Client: The target is a serine/threonine protein kinase from Mycobacterium, possibly just one domain of it: MEGSLERVVCGQSSDPSGPSHAVFLLYATPNDVTRNFAHGAGVAGYSVASSCPGDQASPGTWGDSYRDQTAGLVECGTSAAGKPAVIWTDDDIRRLGIVEGNDIDTLYRWWRGNA

The starting minibinder is: RRRLRSFRARTRARRDGDRITVRATAGNWTVEIEALEEAFESGDGLTLDPSWRSGNLRALAALAVRRAYRRLTDDDRVEIDEPVEVDPRDRRR

Folding the sequences together gives this model.
């Protein structure tokens, strides 16, 4: 998305269950991250699924439920090329992340363990 | 002492206004970094860490990016296809 301070694009993860493609974007403020989360899926050609695996909300929040603390937003979807994707924000570090893989269940599990 | 690991890495760098894009590939591994040129010039470097990766890939990315950016000083575009040698124990500074 336009307005990022830094953008990093990675290919295949060395973890066999990990993403085949990743994009990380750094923004100046948390509000910038949230704005780009709302626009990034539609503008980048991603379609948003109505849920993530395990009947989880999409879009929804993620974070530390023990402290009732939200770390950011998350959604599941599909790239324009038809690849499963997970898109999320991490507000404290002003980061938008996008990962793609071949199987949404495996990708979402990876995301939960590695984000 | 262990031998340095040698990777055949292709890197491309391009200047577009005040932003620099560097793309490095080695086999199936790829990374592309885009940022304001001042992030490449400063000793503080880039903020995002491209490494969900082992130290070897982080070191390779750092060396490839630095090599491509250094060659870019007189041109808006450069491509380098040469071996990059890394010490497996080396960590980015």
């Amino acid at each position: 998305m336009e307005g990022s301070l830094e953008r990093v694009v990675c290919g295949q993860s060395s973890d066999p269950s990990g993403p085949s493609h990743a994009v990380f974007l750094l923004y100046a403020t948390p509000n910038d991250v949230t704005r780009n989360f709302a626009h990034g899926a539609g503008v980048a050609g991603y379609s948003v699924a109505s849920s993530c695996p395990g009947d989880q909300a999409s879009p929804g929040t993620w974070g530390d439920s023990y402290r009732d603390q939200t770390a950011g937003l998350v959604e599941c979807g599909t790239s324009a090329a038809g690849k499963p994707a997970v898109i999320w924000t991490d507000d404290d570090i002003r980061r938008l992340g996008i990962v793609e893989g071949n199987d949404i269940d495996t990708l979402y599990r990876w995301w939960r363990g590695n984000a | 002492r262990r031998r340095l690991r040698s990777f055949r890495a292709r890197t491309r760098a391009r200047r577009d206004g005040d932003r620099i894009t560097v793309r490095a590939t080695a086999g199936n591994w790829t990374v592309e970094i885009e940022a304001l040129e001042e992030a490449f010039e400063s000793g503080d470097g880039l903020t995002l860490d491209p490494s969900w990766r082992s130290g070897n890939l982080r070191a390779l990315a750092a060396l490839a990016v630095r090599r491509a950016y250094r060659r870019l000083t007189d041109d808006d575009r450069v491509e380098i296809d040469e071996p990059v040698e890394v010490d497996p124990r080396d960590r980015r500074r």

Consultant: Every structure and binding effect here is computed rather than measured.

Client: Is glycine in place of the binder's Arg19 favourable or unfavourable for binding?

Consultant: Strongly unfavourable, by prediction. Arg19, on the second strand, hydrogen-bonds to the backbone of target Ser4, and the mutant has no reliable bound arrangement. Glycine cannot supply that side-chain bond and may also loosen the strand.

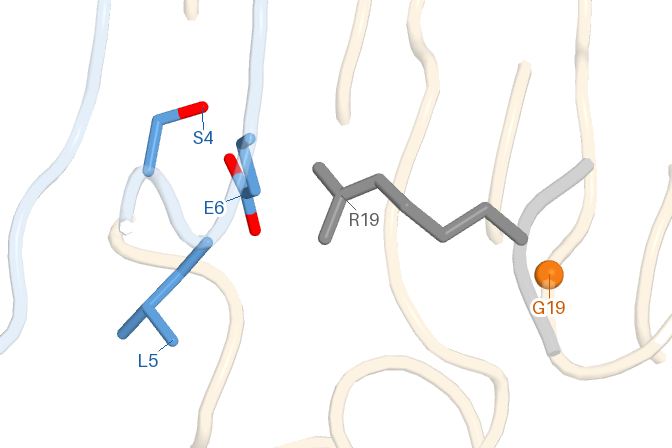
Glycine in place of Arg19, with the old side chain gray, the new residue orange, and target Ser4, Leu5 and Glu6 blue. These views use one predicted model apiece and draw its polar contacts as dashes; only those that persist from model to model count as bonds in the text.

Client: Should the mutant with phenylalanine in place of both Ile33 and Leu46 bind worse than the running best?

Consultant: Yes, it is expected to bind far worse. Ile33, on the third strand, rests against target Val8, and the loop residue Leu46 against target Glu6. With both rings present, no convincing complex emerges. Crowding is plausible, but neither edit can be blamed alone.

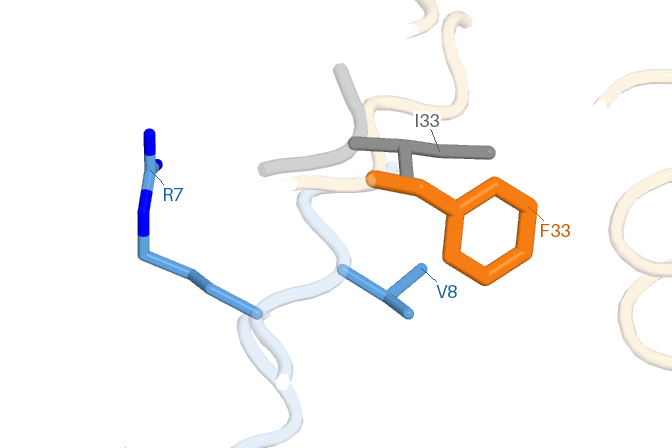
Phenylalanine in place of Ile33, beside target Arg7 and Val8.

Client: Does valine in place of Glu34 help or hurt?

Consultant: It hurts predicted binding badly. Glu34, on the third strand, pairs backbone to backbone with target Arg7, lies against it and forms a salt bridge with it. Valine suits strands but has no charge, which may be why this mutant's placement becomes uncertain.

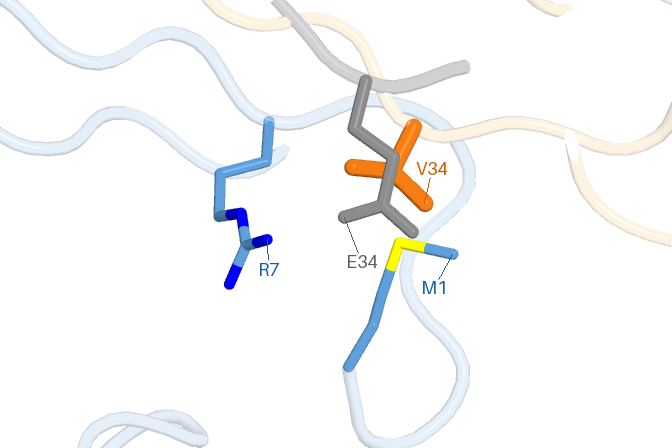
Valine in place of Glu34, with target Met1 and Arg7.

Client: Is asparagine in place of Ala35 expected to keep, gain or lose binding?

Consultant: It is expected to lose a great deal. Ala35 sits on the third strand against target Glu6, and the mutant finds no dependable docking position. Asparagine is larger, more polar and less suited to strands, any of which could matter.

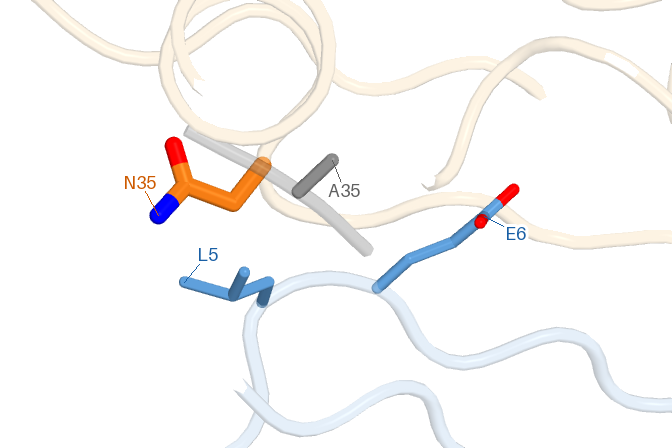
Asparagine in place of Ala35, near target Leu5 and Glu6.

Client: If the running best acquires methionine in place of Glu32, which way does binding move?

Consultant: Sharply downward in the predictions. Glu32 joins the third strand to target Val9 through a backbone hydrogen bond and makes a salt bridge with target Arg7. Methionine offers length without charge, and the mutant cannot be placed with confidence, suggesting that the acid matters.

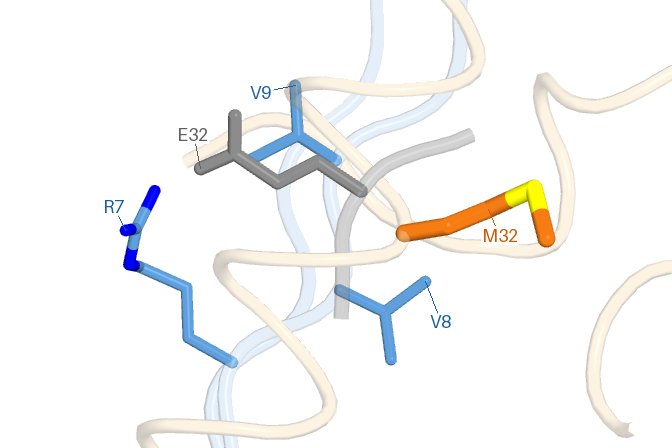
Methionine in place of Glu32, overlaid on the earlier pose beside target Arg7, Val8 and Val9.

Client: Is tryptophan in place of Val31 favourable or unfavourable?

Consultant: Neither; it is predicted to be neutral. Val31, on the third strand, only grazes target Val8, Val9 and Cys10. Tryptophan settles against Cys10, but binder Thr47 loses a hydrogen bond to target Glu6, perhaps offsetting the gain. The starting design remains the running best.

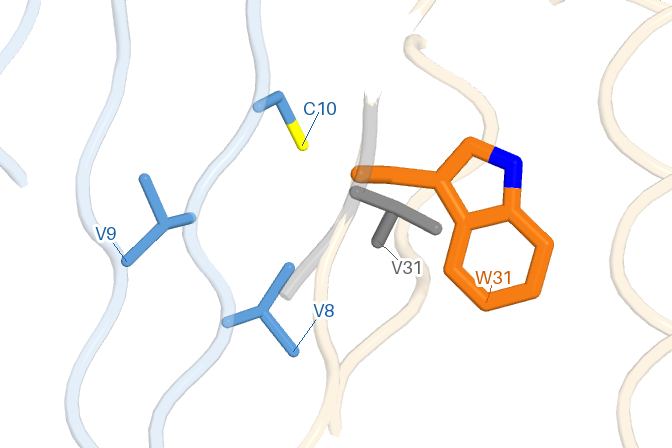
Tryptophan in place of Val31, alongside target Val8, Val9 and Cys10.

Client: Should serine in place of Glu32, together with proline in place of Trp52, weaken binding?

Consultant: Yes, the computed result is far worse, with no trustworthy complex. Serine cannot form the salt bridge to target Arg7. Proline removes a large loop ring that covers target Cys10, Ser13, Pro19, Ala22, Phe24, Val99 and Trp110. Either loss could be responsible.

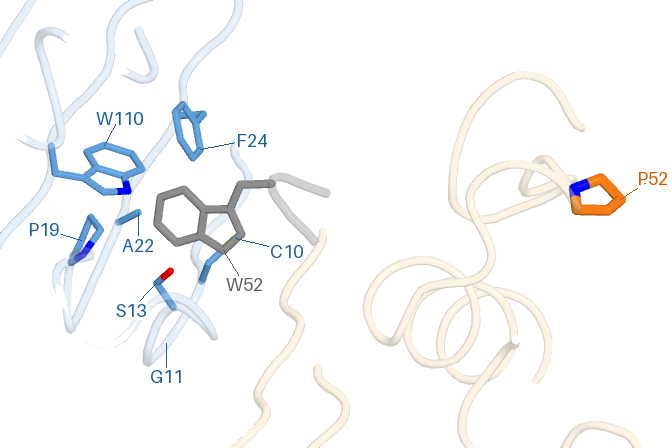
Proline in place of Trp52, overlaid on the earlier pose near target Cys10, Pro19, Phe24 and Trp110.

Client: Does phenylalanine in place of Arg53 help or hurt?

Consultant: It helps, according to the predictions. Arg53, in a loop, has no lasting contact with the target, whereas phenylalanine nestles among target Cys10, Ser13, Pro19, Ala22, Phe24 and Trp110. This mostly nonpolar patch probably suits an aromatic ring better than a charge. The edit joins the running best.

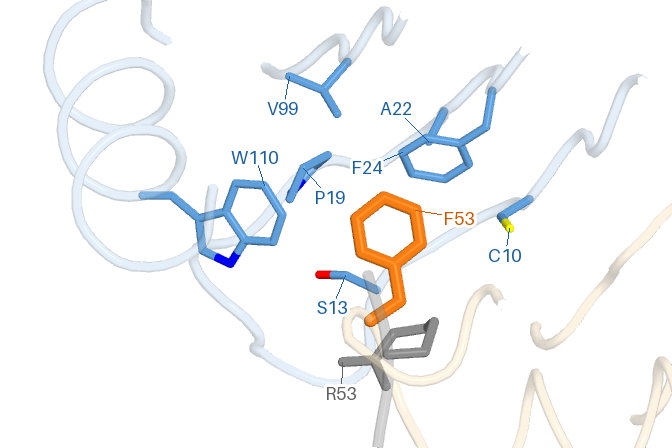
Phenylalanine in place of Arg53, with the old binder overlaid on the new pose near target Cys10, Phe24 and Trp110.

Client: Would alanine in place of Leu48 keep, gain or lose binding?

Consultant: It is predicted to lose binding. From its loop, Leu48 touches target Glu6, Val8, Phe24, Leu25, Leu26 and Arg95. Alanine keeps the backbone hydrogen bond to Glu6 but lies against only Glu6 and Phe24. Binder Asp49 gains a backbone hydrogen bond to Arg95, and binder Pro50 meets Phe24, apparently too little to replace the missing hydrophobic bulk.

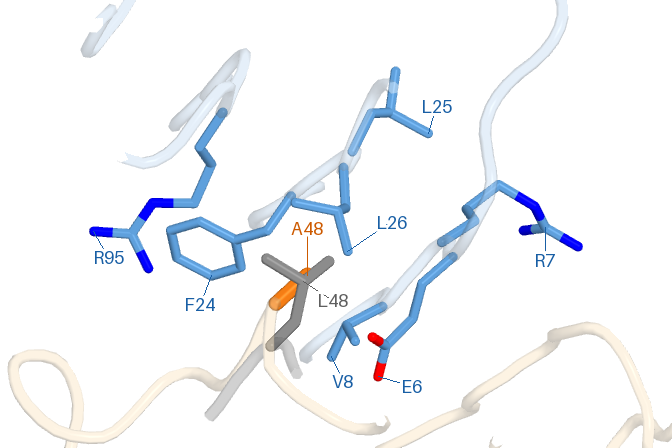
Alanine in place of Leu48, among target Glu6, Val8, Phe24, Leu25, Leu26 and Arg95.

Client: Suppose the running best acquires glutamate in place of Thr47. Where does binding go?

Consultant: Upward, as modelled. This loop position retains its backbone hydrogen bond to target Glu6 and its contact with target Leu26. Glutamate adds a salt bridge to target Arg94, the likely source of the gain, and is carried forward alongside Phe53.

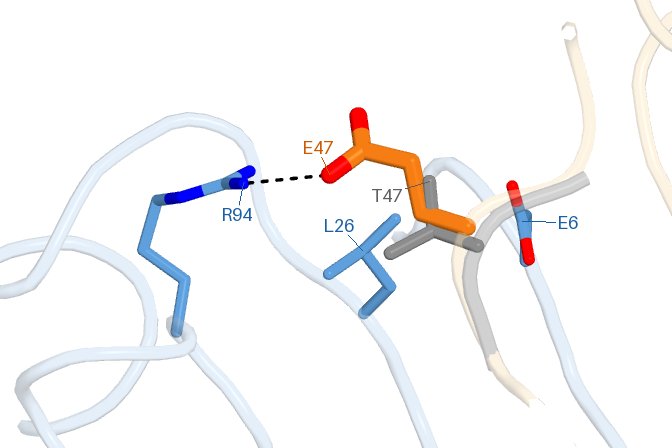
Glutamate in place of Thr47, with target Glu6, Leu26 and Arg94.

Client: Is aspartate in place of Glu34 favourable or unfavourable?

Consultant: Unfavourable, by prediction. Aspartate preserves the backbone pairing, packing and salt bridge with target Arg7. Binder Thr30 and Leu36 even gain hydrogen bonds to the backbones of target Gly11 and Leu5, respectively. The contacts do not explain the loss, though a shorter acid may meet Arg7 less comfortably.

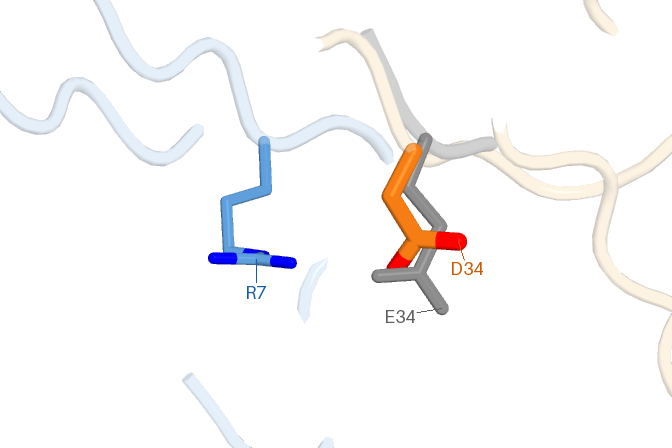
Aspartate in place of Glu34, beside target Arg7.

Client: Should the mutant with histidine in place of Asp90 and leucine in place of Arg93 bind worse?

Consultant: No, predicted binding is about the same. In the binder's tail, Asp90 skims target Ser14 and Arg93 makes a backbone hydrogen bond to target Asn114; neither replacement holds a contact. The salt bridge from binder Glu32 to target Arg7, currently absent from the running best, reappears. Neither edit is kept.

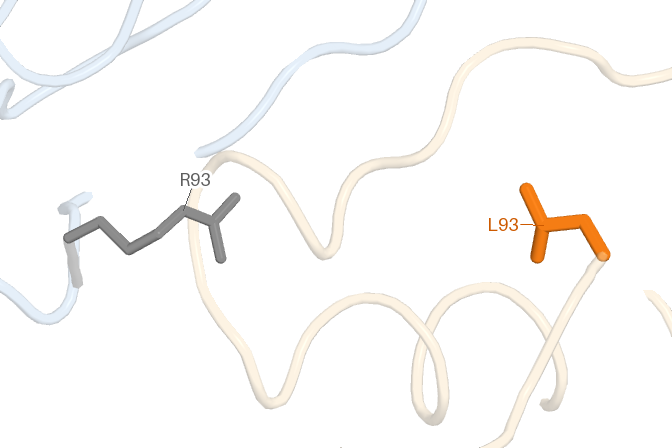
Leucine in place of Arg93, with the old binder overlaid on the new pose.

Client: Does tryptophan in place of Phe53 help or hurt?

Consultant: It hurts modelled binding. Tryptophan touches target Val8 and Cys10 but gives up Ser13, Pro19, Ala22, Phe24 and Trp110, although binder Pro50 now reaches Phe24. The larger ring seems unable to sit where phenylalanine does.

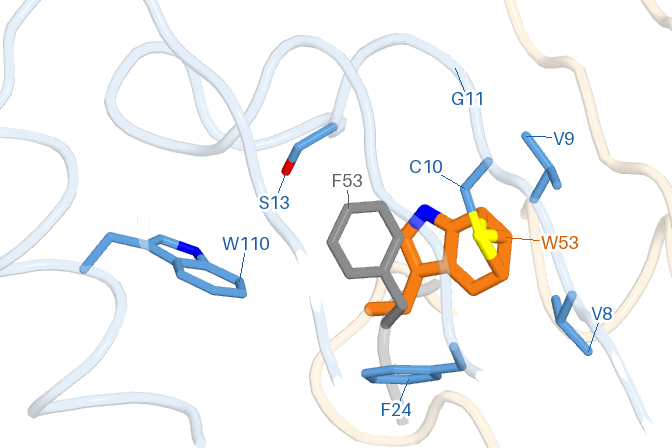
Tryptophan in place of Phe53, with target Val8, Cys10, Phe24 and Trp110.

Client: Is leucine in place of Glu32 likely to keep, gain or lose binding?

Consultant: A large loss is predicted, with no credible docked structure. In the running best, Glu32 shows only its backbone bond to target Val9, so a broken salt bridge cannot be the whole explanation. As with methionine, removing negative charge near target Arg7 may be the cost.

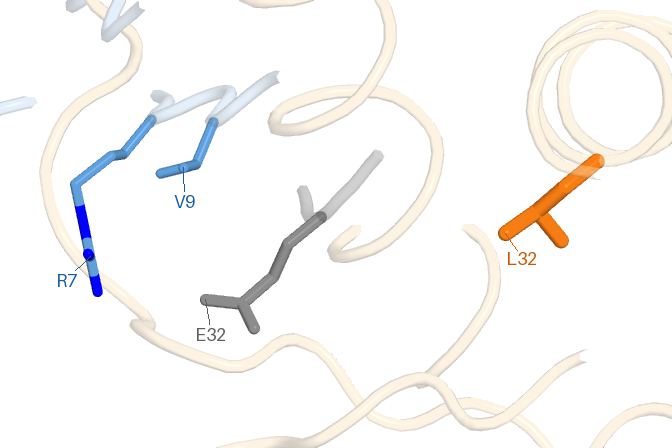
Leucine in place of Glu32, overlaid on the earlier pose by target Arg7 and Val9.

Client: With glycine in place of Asn28, which direction would binding move?

Consultant: Probably nowhere; the prediction stays flat. Either residue at this loop position merely brushes target Gln12. Binder Glu32 again recovers its salt bridge to target Arg7 without evident benefit, and the running best is unchanged.

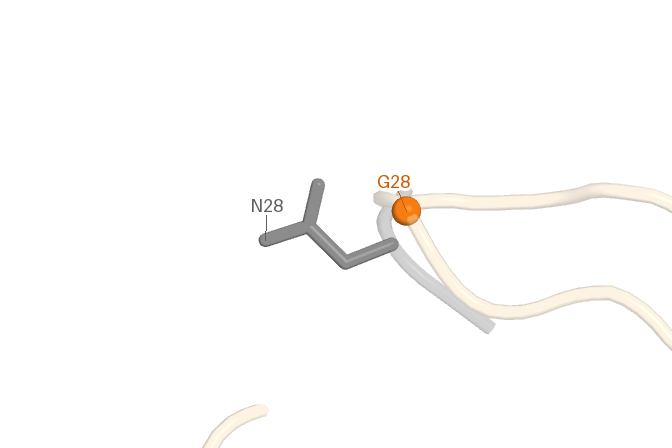
Glycine in place of the binder's Asn28.

Client: Is leucine in place of Trp29, combined with histidine in place of Phe53, favourable or unfavourable?

Consultant: The pair is computed to be unfavourable. On the third strand, leucine loses Trp29's faint contact with target Ser14. Histidine retains only target Ser13 from the patch that phenylalanine covers, and the returning bridge from binder Glu32 to target Arg7 does not compensate. The smaller, more polar ring is a plausible cause, but the two effects cannot be separated.

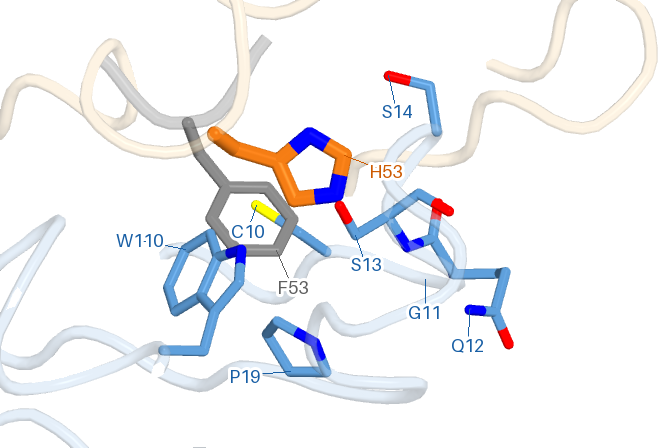
Histidine in place of Phe53, near target Cys10, Ser13, Pro19 and Trp110.

Client: Should the mutant with serine in place of Asp44 and isoleucine in place of Leu48 bind worse than the running best?

Consultant: No, it is expected to bind better, and both loop edits are kept. Neither residue at position 44 engages the target steadily. Isoleucine keeps the backbone bond to target Glu6 and the packing against Glu6, Val8, Phe24, Leu25 and Leu26, dropping Arg95. Binder Glu32 regains its bridge to target Arg7, but that also happens in neutral and worse mutants. The contacts leave the gain unexplained, and neither edit earns sole credit.

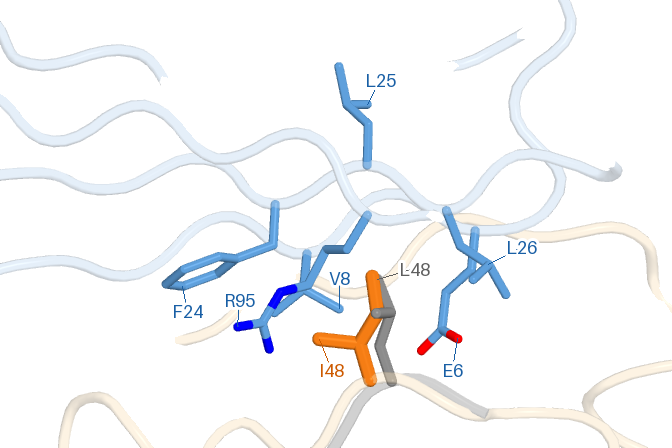
Isoleucine in place of Leu48, among target Glu6, Val8, Phe24, Leu25, Leu26 and Arg95.

Client: Which design is best overall?

Consultant: The one carrying Ser44, Glu47, Ile48 and Phe53, which has a confidently modelled interface and is predicted to bind far better than the start: RRRLRSFRARTRARRDGDRITVRATAGNWTVEIEALEEAFESGSGLEIDPSWFSGNLRALAALAVRRAYRRLTDDDRVEIDEPVEVDPRDRRR

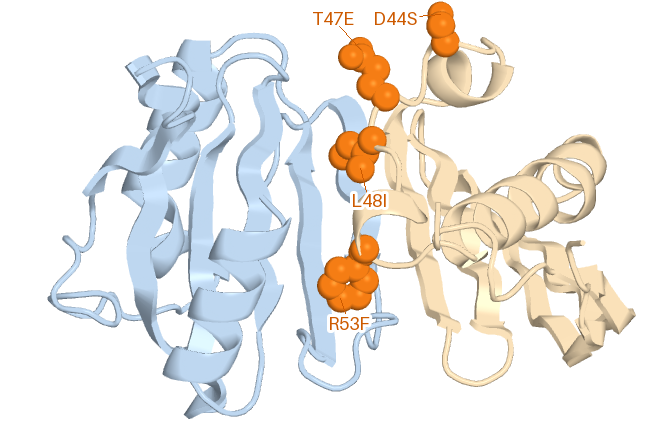
The final complex, with the target pale blue, the binder pale orange and side chains that differ from the start as orange spheres.

Client: What does this target want from a binder?

Consultant: The predictions favour a strand whose Thr30, Glu32 and Glu34 pair with the backbone of target Gly11, Val9 and Arg7. Glutamate is preferred at both 32 and 34, within reach of Arg7's charge. Binder Ile33, Ala35 and Leu46 add nonpolar packing, while Arg19 bonds to target Ser4.

In the binder's loop, they favour an acid at 47 facing target Arg94, a branched hydrophobic side chain at 48 against target Val8 and Phe24 through Leu26, and phenylalanine at 53 in the patch around target Pro19, Phe24 and Trp110. Beside it, binder Trp52 now covers target Phe24, Trp88, Trp110 and Asn114.

The edits at binder positions 28, 31, 90 and 93 make little predicted difference. The predictions argue against uncharged residues at 32 or 34, a shorter acid at 34, glycine at 19, asparagine at 35, paired phenylalanines at 33 and 46, alanine at 48, and a larger or possibly a more polar ring at 53.